Scientist: An arginine on a strand stands out on this target, a positive charge in a site otherwise rich in tyrosine and greasy side chains. The target is a calcineurin-like phosphoesterase domain-containing protein from Prolixibacteraceae, and the binder is a nanobody. Numbers run straight along each chain.

Target: MTVTFDTYREQQLNWLKQEVNSEEFRCAAAKIVVIHMPIIKDKNNWYGMAQLAQHYGPVLHNAGIDLMICRHMHNNLWIGTEKSGFNYPVIVCSNEDFMEVKLDSRRLNFKIRGKESQLVYYQSMVLE

Starting nanobody: QVKLEESGGGLVQAGGSLRLSCAASGRTSSIYNVGWFRQTPGKERELVAAIDWRDGYTHYADSVKGRFTISRDNAKSTVYLQMNSLKPEDTAVYYCAAHELFGLYDYWGPGTQVTVSS

This is the structural model for those sequences.
């Protein structure tokens, strides 16, 4: 008997649905998702990314996450809500860069550092 | 389109001060953050100071904290970098750059040379 990749994704999706409905998640000051591949609507998505966008995207959208952070093979890339296809932006950090996110009172601080630890990006966001 | 133009660079002795200016024009309402980068030959650009366009919140690299001050003048759409207690290692081309909300740094000035002699 062979367990397929789709069966594993169904279990993960059910976990996600439970997590975003939990009291701890709903009451969180910031809702940030860290994931390997970006969950965005793109007509050119390969099969696996298209499945993520079709099944996970609406759950994260309806849960009202503030931000998605992922690592990808390419350059640093910001994908705003008008381009992500959902109500959350996506930060794509290269494999050689480091993303730092700090919550200080009601201000999130976003920093990206290059491979020599030099600061290369800064933005803050005031929650609510 | 947003256009950025730096001024105020030059030669100064160690321990001295300089004030850089970055004038923004065009669709400046799209700017969320303005930063000062610096670059020496053979190295990547590094962000040394940043200011939020709307509420004035500032951030500094550790190497310049206490010596550099970033500020803005809303009426002139201008961002300043006051550089005090300058050191030879501050020698670099300084660039003003801006990004939109969660955008890339898509807007850059041409750069201004700062040279600090011992």
């Amino acid at each position: 008997m062979t367990v397929t990749f789709d069966t594993y994704r169904e279990q993960q999706l059910n976990w996600l649905k439970q997590e975003v409905n939990s009291e701890e998640f709903r009451c969180a000051a910031a809702k940030i998702v860290v994931i390997h591949m970006p969950i965005i609507k793109d007509k050119n998505n390969w099969y696996g990314m298209a499945q993520l966008a079709q099944h996970y995207g609406p759950v994260l959208h309806n849960a009202g996450i503030d931000l998605m952070i992922c690592r990808h093979m390419h350059n640093n890339l910001w994908i705003g809500t008008e381009k992500s296809g959902f109500n959350y932006p996506v930060i794509v950090c290269s494999n050689e860069d480091f993303m730092e996110v700090k919550l200080d009172s009601r201000r999130l601080n976003f920093k990206i550092r290059g491979k020599e630890s030099q600061l290369v990006y800064y933005q803050s966001m005031v929650l609510e | 389109q947003v256009k950025l133009e730096e001024s105020g660079g030059g030669l100064v002795q160690a321990g001295g001060s300089l004030r850089l200016s970055c004038a923004a024009s065009g669709r400046t309402s799209s700017i969320y953050n303005v930063g000062w980068f610096r670059q020496t030959p053979g190295k990547e650009r590094e962000l040394v100071a940043a200011i939020d366009w709307r509420d004035g919140y500032t951030h500094y690299a550790d190497s310049v904290k206490g010596r550099f001050t970033i500020s803005r003048d809303n009426a002139k759409s201008t961002v300043y970098l006051q550089m005090n207690s300058l050191k030879p290692e501050d020698t670099a081309v300084y660039y003003c750059a801006a990004h939109e909300l969660f955008g890339l740094y898509d807007y850059w000035g041409p750069g201004t040379q700062v040279t600090v002699s011992s």

How does the starting design meet that arginine?

Colleague: It is the target's Arg107, and the binder's Asp52 and Asp55, both in CDR2, form salt bridges with it. Beside them, CDR3 lays Phe102, Leu104 and Tyr105 over the target's Trp78, Leu77 and Tyr121. Nobody has measured binding here: the structures and the effects alike come from a predictive model.

Scientist: Take CDR3 first. What does p.Leu101Tyr do?

Colleague: Computed binding stays about level, so the starting design remains the incumbent. Leu101 hardly reaches the target's Gln123, whereas Tyr101 packs against it. The larger ring probably finds more surface, but that contact alone seems to add little.

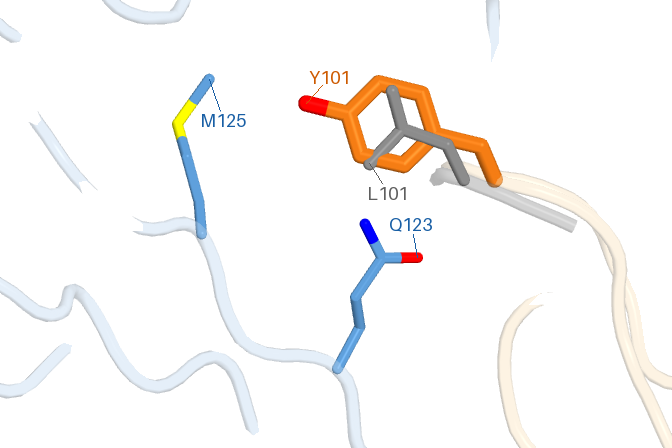
The edit p.Leu101Tyr near target residues Gln123 and Met125, with the old side chain gray, the new one orange and the target blue. Only one of the repeated predictions is pictured each time, with dashes for its possible hydrogen bonds; the text counts only contacts that most of the models share.

Scientist: And p.Tyr57Phe, in CDR2, which removes only a hydroxyl?

Colleague: No real change is predicted, and the incumbent stays. Tyr57 rests on the target's Arg107, and so does Phe57. The ring probably supplies most of this contact, with the hydroxyl contributing little.

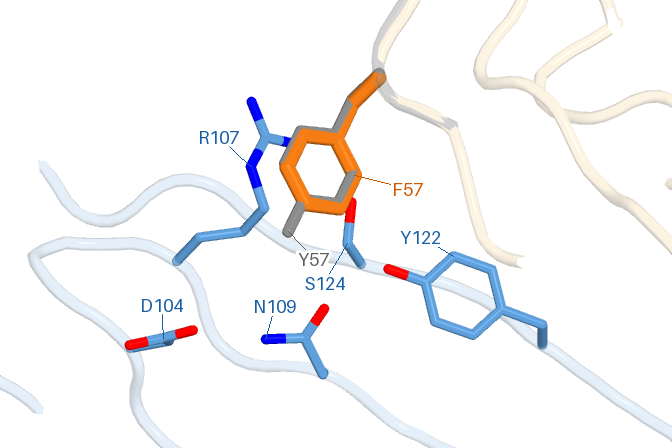
The edit p.Tyr57Phe beside target residues Asp104, Arg107, Asn109, Tyr122 and Ser124.

Scientist: Back in CDR3, what about p.Leu104Met?

Colleague: This design is predicted to bind better, and it becomes the incumbent. Leu104 touches only the target's Leu77; Met104 covers Asn76, Leu77 and Tyr121. A longer side chain that is still greasy plausibly suits this patch. The gain comes despite the loss of a hydrogen bond between the binder's His99 and the target's Tyr121.

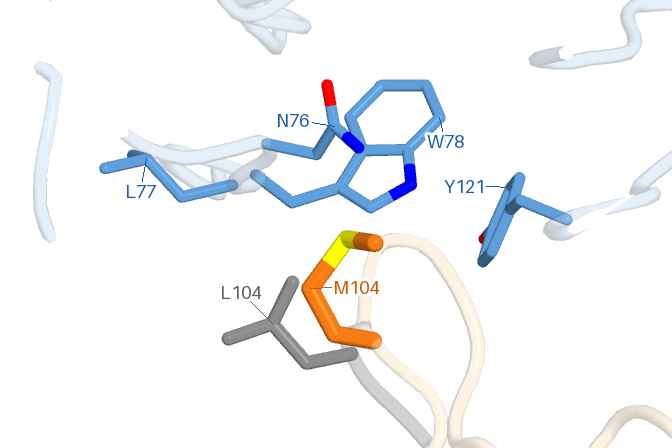
The edit p.Leu104Met among target residues Asn76, Leu77, Trp78 and Tyr121.

Scientist: With Met104 in place, how does p.Asp52Glu fare? The charge stays and the side chain grows.

Colleague: The predicted effect is neutral, so Asp52 stays. Asp52 has a salt bridge with the target's Arg107 and a hydrogen bond to Ser124. Glu52 gives up the salt bridge but packs on Ser124 and bonds to both its side chain and its backbone. The extra length seems to trade one polar partner for more of another.

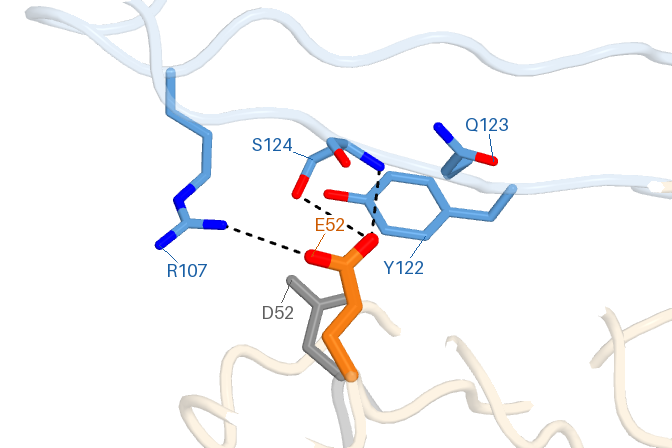
The edit p.Asp52Glu near target residues Arg107, Tyr122, Gln123 and Ser124.

Scientist: Position 101 again, this time p.Leu101Asn?

Colleague: Computed binding goes up, and Asn101 joins Met104 in the incumbent. Leu101 barely met the target; Asn101 packs on its Glu82 and Lys83, and the two backbones pair at the target's Gly80. The binder's Tyr32 also moves, leaving Gln123 and Ser124 for Trp78 and Glu82. A small polar side chain probably sits more easily than leucine beside those charged residues.

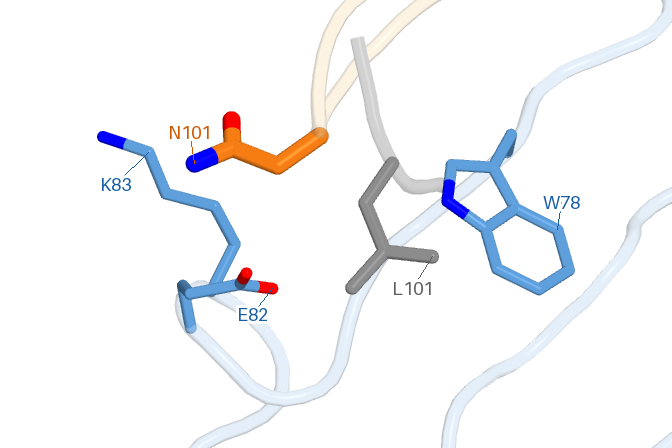
The edit p.Leu101Asn near target residues Trp78, Glu82 and Lys83, with the old binder laid onto the new pose.

Scientist: Then p.His59Tyr, at the edge of CDR2?

Colleague: It ranks about even by prediction, and the incumbent is kept. His59 packs on the target's Lys111 and Tyr122; Tyr59 keeps both and adds Leu119. Meanwhile the binder's Leu47 lets go of Tyr121 and His99 of Trp78, so the larger ring's gain is probably offset elsewhere.

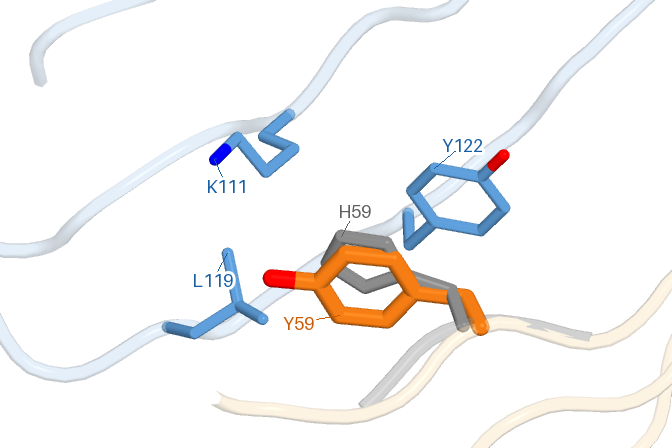
The edit p.His59Tyr near target residues Lys111, Leu119 and Tyr122.

Scientist: Next, three edits together: p.Thr28Glu and p.Ile31Leu in CDR1, with p.Asp52Glu in CDR2.

Colleague: The predicted effect is negative, and the incumbent stands. Positions 28 and 31 have no steady target contact before or after. Asp52 now only grazes Ser124, while Glu52 bonds to it and regains a salt bridge with Arg107. Yet the binder's Tyr32 loses Trp78 and Glu82, which may outweigh those gains. The trio can't tell us which edit is to blame.

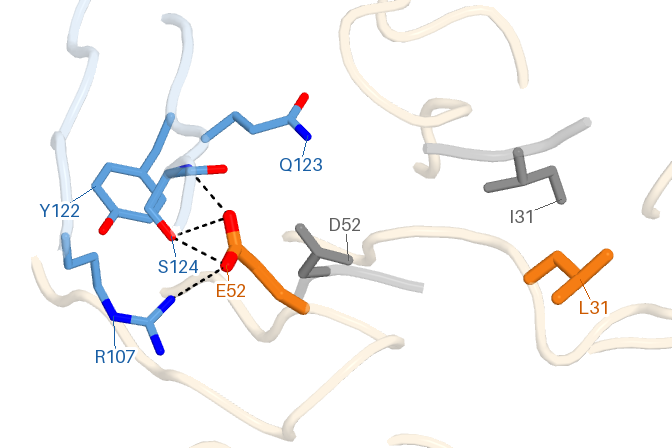
The edits p.Asp52Glu and p.Ile31Leu, with target residues Arg107, Tyr122, Gln123 and Ser124.

Scientist: Another trio: p.Tyr32Asn, p.Tyr57Phe and p.Tyr105Lys, one in each CDR.

Colleague: This one is predicted to bind far worse, and the incumbent stays. Tyr32 had packed on the target's Trp78 and Glu82, Tyr57 on Arg107 and Tyr105 on Tyr121. In the new design the model can't settle on a placement, so there are no contacts to compare. p.Tyr57Phe was neutral alone, which makes the loss of aromatic rings at 32 and 105 the likelier trouble, though the two can't be separated.

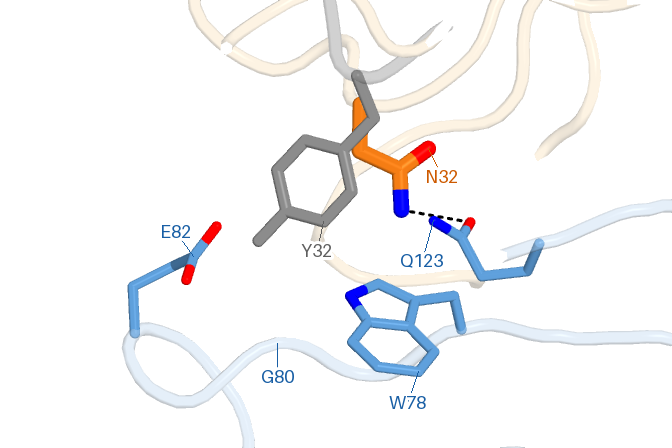
The edit p.Tyr32Asn near target residues Trp78, Gly80, Glu82 and Gln123.

Scientist: And p.Tyr32Phe, p.Arg54Lys and p.Tyr105Phe, which keep the rings and the positive charge?

Colleague: Computed binding barely moves, and the incumbent is unchanged. Phe32 still packs on the target's Trp78 but swaps Glu82 for Gln123. Lys54 loses Arg54's faint touch on Gln123 and Ser124. Phe105 stays on Tyr121 without Tyr105's hydrogen bond to the backbone of Tyr122. Keeping the aromatic rings probably preserves much of the fit, although opposing effects could be hidden in a trio.

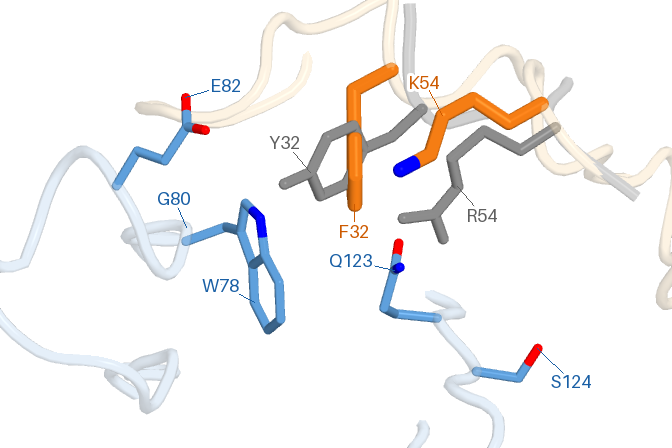
The edits p.Tyr32Phe and p.Arg54Lys near target residues Trp78, Gly80, Glu82, Gln123 and Ser124.

Scientist: Now p.Ala50Gly in CDR2, with p.Phe102Val and p.Tyr105Arg in CDR3.

Colleague: The predicted effect is strongly negative, so the incumbent holds. Phe102 had packed on the target's Leu77, Ile79 and Lys83, Tyr105 on Tyr121, and Ala50 had only brushed Tyr122. Once more no trustworthy placement emerges. Losing two aromatic rings from a largely greasy surface is a plausible cause, but the share of each edit is unknown.

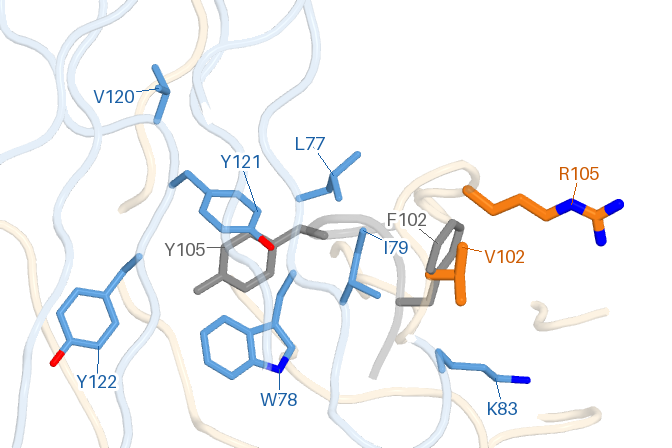
The edits p.Phe102Val and p.Tyr105Arg near target residues Leu77, Trp78, Ile79, Lys83, Val120, Tyr121 and Tyr122.

Scientist: What of p.Tyr105Leu alone?

Colleague: It is predicted to bind worse, and Tyr105 stays. Tyr105 packs on the target's Tyr121 and bonds to the backbone of Tyr122; Leu105 only skims Val120 and Tyr121. Leucine is greasy but has no ring, and the flat aromatic contact is probably what is missed.

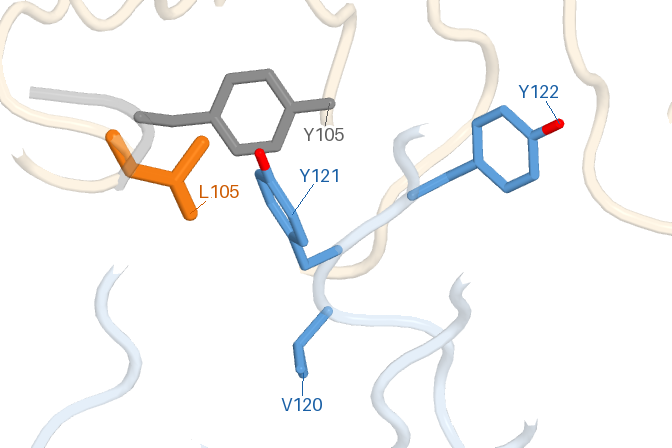
The edit p.Tyr105Leu near target residues Val120, Tyr121 and Tyr122.

Scientist: Another set: p.Thr28Glu and p.Ser30Asp in CDR1, with p.Asp52Glu in CDR2.

Colleague: Computed binding rises, and all three edits enter the incumbent alongside Met104 and Asn101. Glu28 and Asp30 make no steady contact. Glu52 packs on the target's Gln123 and Ser124 and hydrogen-bonds to both, where Asp52 only grazed Ser124. The longer acid's reach may help, but the gain belongs to the set. The losing trio also had Glu28 and Glu52; it differed in carrying Leu31 instead of Asp30.

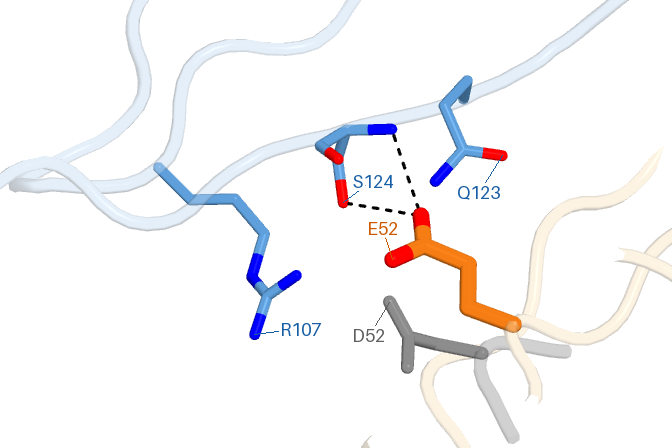
The edit p.Asp52Glu near target residues Arg107, Gln123 and Ser124.

Scientist: Does p.Tyr105Leu behave differently in this new background?

Colleague: No, the predicted effect is negative again, and the incumbent stays. Leu105 does pack on the target's Tyr121 this time, as Tyr105 does, but the binder's Glu46 loses Gln118, Leu47 loses Val120 and Glu52 loses its hydrogen bond to Gln123. A leucine probably can't replace the ring's support here.

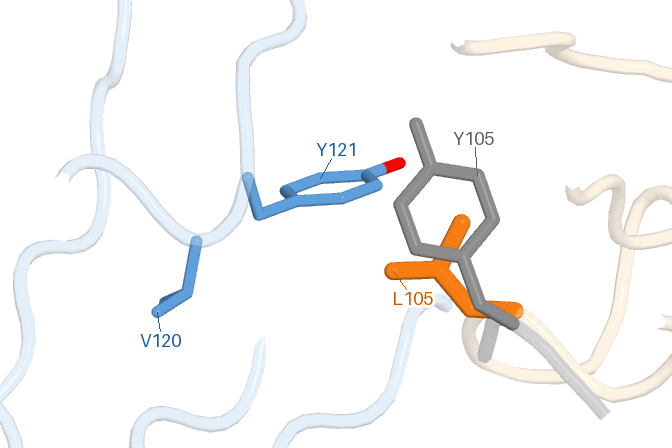
The edit p.Tyr105Leu near target residues Val120 and Tyr121.

Scientist: And p.Glu100Gln in CDR3, which removes a charge at nearly the same size?

Colleague: This design is predicted to bind worse, and Glu100 remains. The contacts at the position don't explain it: Glu100 and Gln100 both just graze the target's Trp78. Elsewhere, Glu52 loses its packing on Gln123 and Ser124, while His99 gains a hydrogen bond to Gln123. The lost negative charge may matter, but that is only a guess.

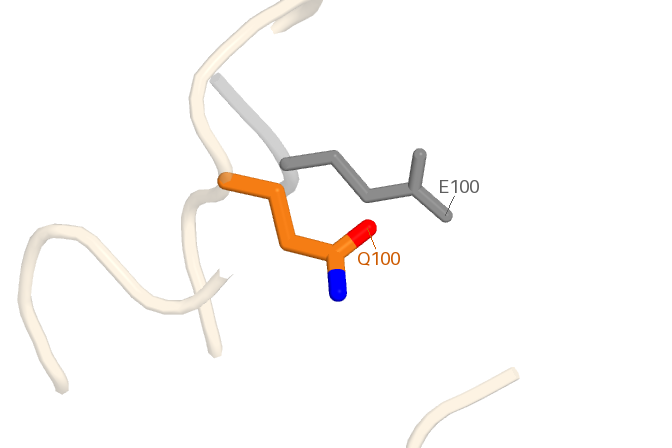
The edit p.Glu100Gln, with no target residue close enough to be drawn.

Scientist: Position 57 once more, with p.Tyr57His?

Colleague: It comes out roughly equal by prediction, and the incumbent is kept. His57 still packs on the target's Arg107, and it adds packing and a hydrogen bond at Tyr122. Against that, the binder's Leu47 loses Tyr122 and His59 loses Gln123. Position 57 seems to accept different aromatic rings.

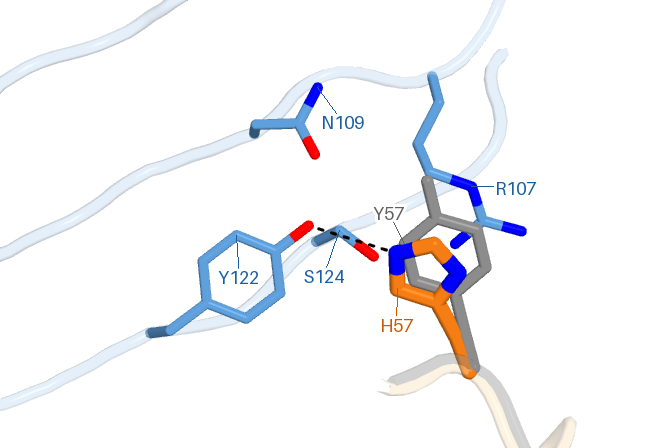
The edit p.Tyr57His near target residues Arg107, Asn109, Tyr122 and Ser124.

Scientist: Last position to ask about: p.Tyr32Phe by itself?

Colleague: Computed binding goes down, and Tyr32 stays. Tyr32 packs on the target's Trp78; Phe32 packs on Gln123 instead. Asn33 and Glu52 lose their hydrogen bonds to Gln123, though Glu52 gains a salt bridge with Arg107. The hydroxyl probably helps Tyr32 hold its place in this background, even though the earlier trio containing Phe32 came out even.

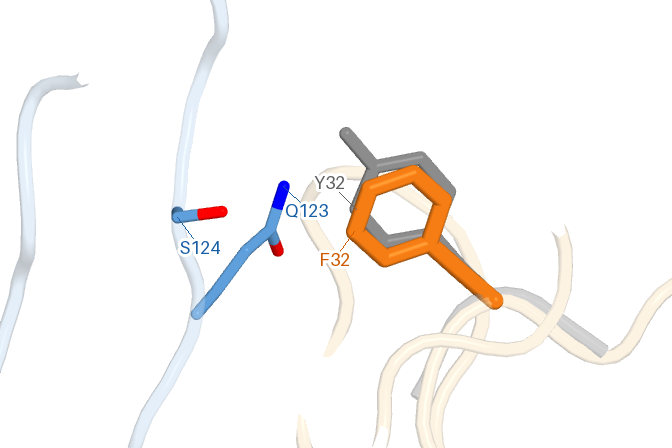
The edit p.Tyr32Phe near target residues Gln123 and Ser124, with the old binder laid onto the new pose.

Scientist: So which design ends up best?

Colleague: The one carrying p.Thr28Glu, p.Ser30Asp, p.Asp52Glu, p.Leu101Asn and p.Leu104Met. It is predicted to bind far better than the start, with a confidently placed interface.

Final nanobody: QVKLEESGGGLVQAGGSLRLSCAASGRESDIYNVGWFRQTPGKERELVAAIEWRDGYTHYADSVKGRFTISRDNAKSTVYLQMNSLKPEDTAVYYCAAHENFGMYDYWGPGTQVTVSS

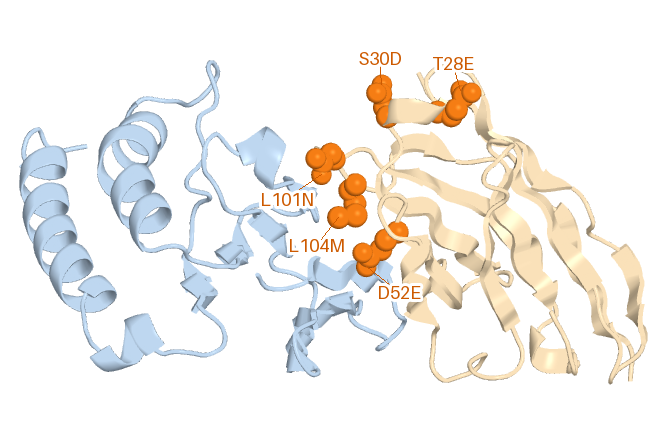
The whole final complex, with the target pale blue, the binder pale orange and the side chains that differ from the start shown as orange spheres.

Scientist: What does this target want from a binder?

Colleague: The predictions favor an aromatic, greasy core with polar groups around it. At 105, keep a tyrosine: leucine loses twice, and phenylalanine was level only within a trio. At 104, methionine beats leucine over Leu77 and Tyr121. Phe102 fills the patch around Leu77 and Ile79, though its replacement was tried only in company.

Scientist: And around that core?

Colleague: At 101, asparagine suits the stretch from Gly80 to Lys83, while tyrosine gained nothing over leucine. At 57, any of the three rings tried will do over Arg107. At 32, tyrosine is the safer choice. At 52, glutamate is neutral alone and appears in both a winning and a losing set, so its value depends on its company. Asp55 keeps the salt bridge with Arg107, and was never varied.

Scientist: What should be avoided?

Colleague: Leucine at 105, and removing the charge at 100, though the reason for that one is unclear. Be wary too of stripping several aromatic rings at once: both designs that did so lost their predicted placement.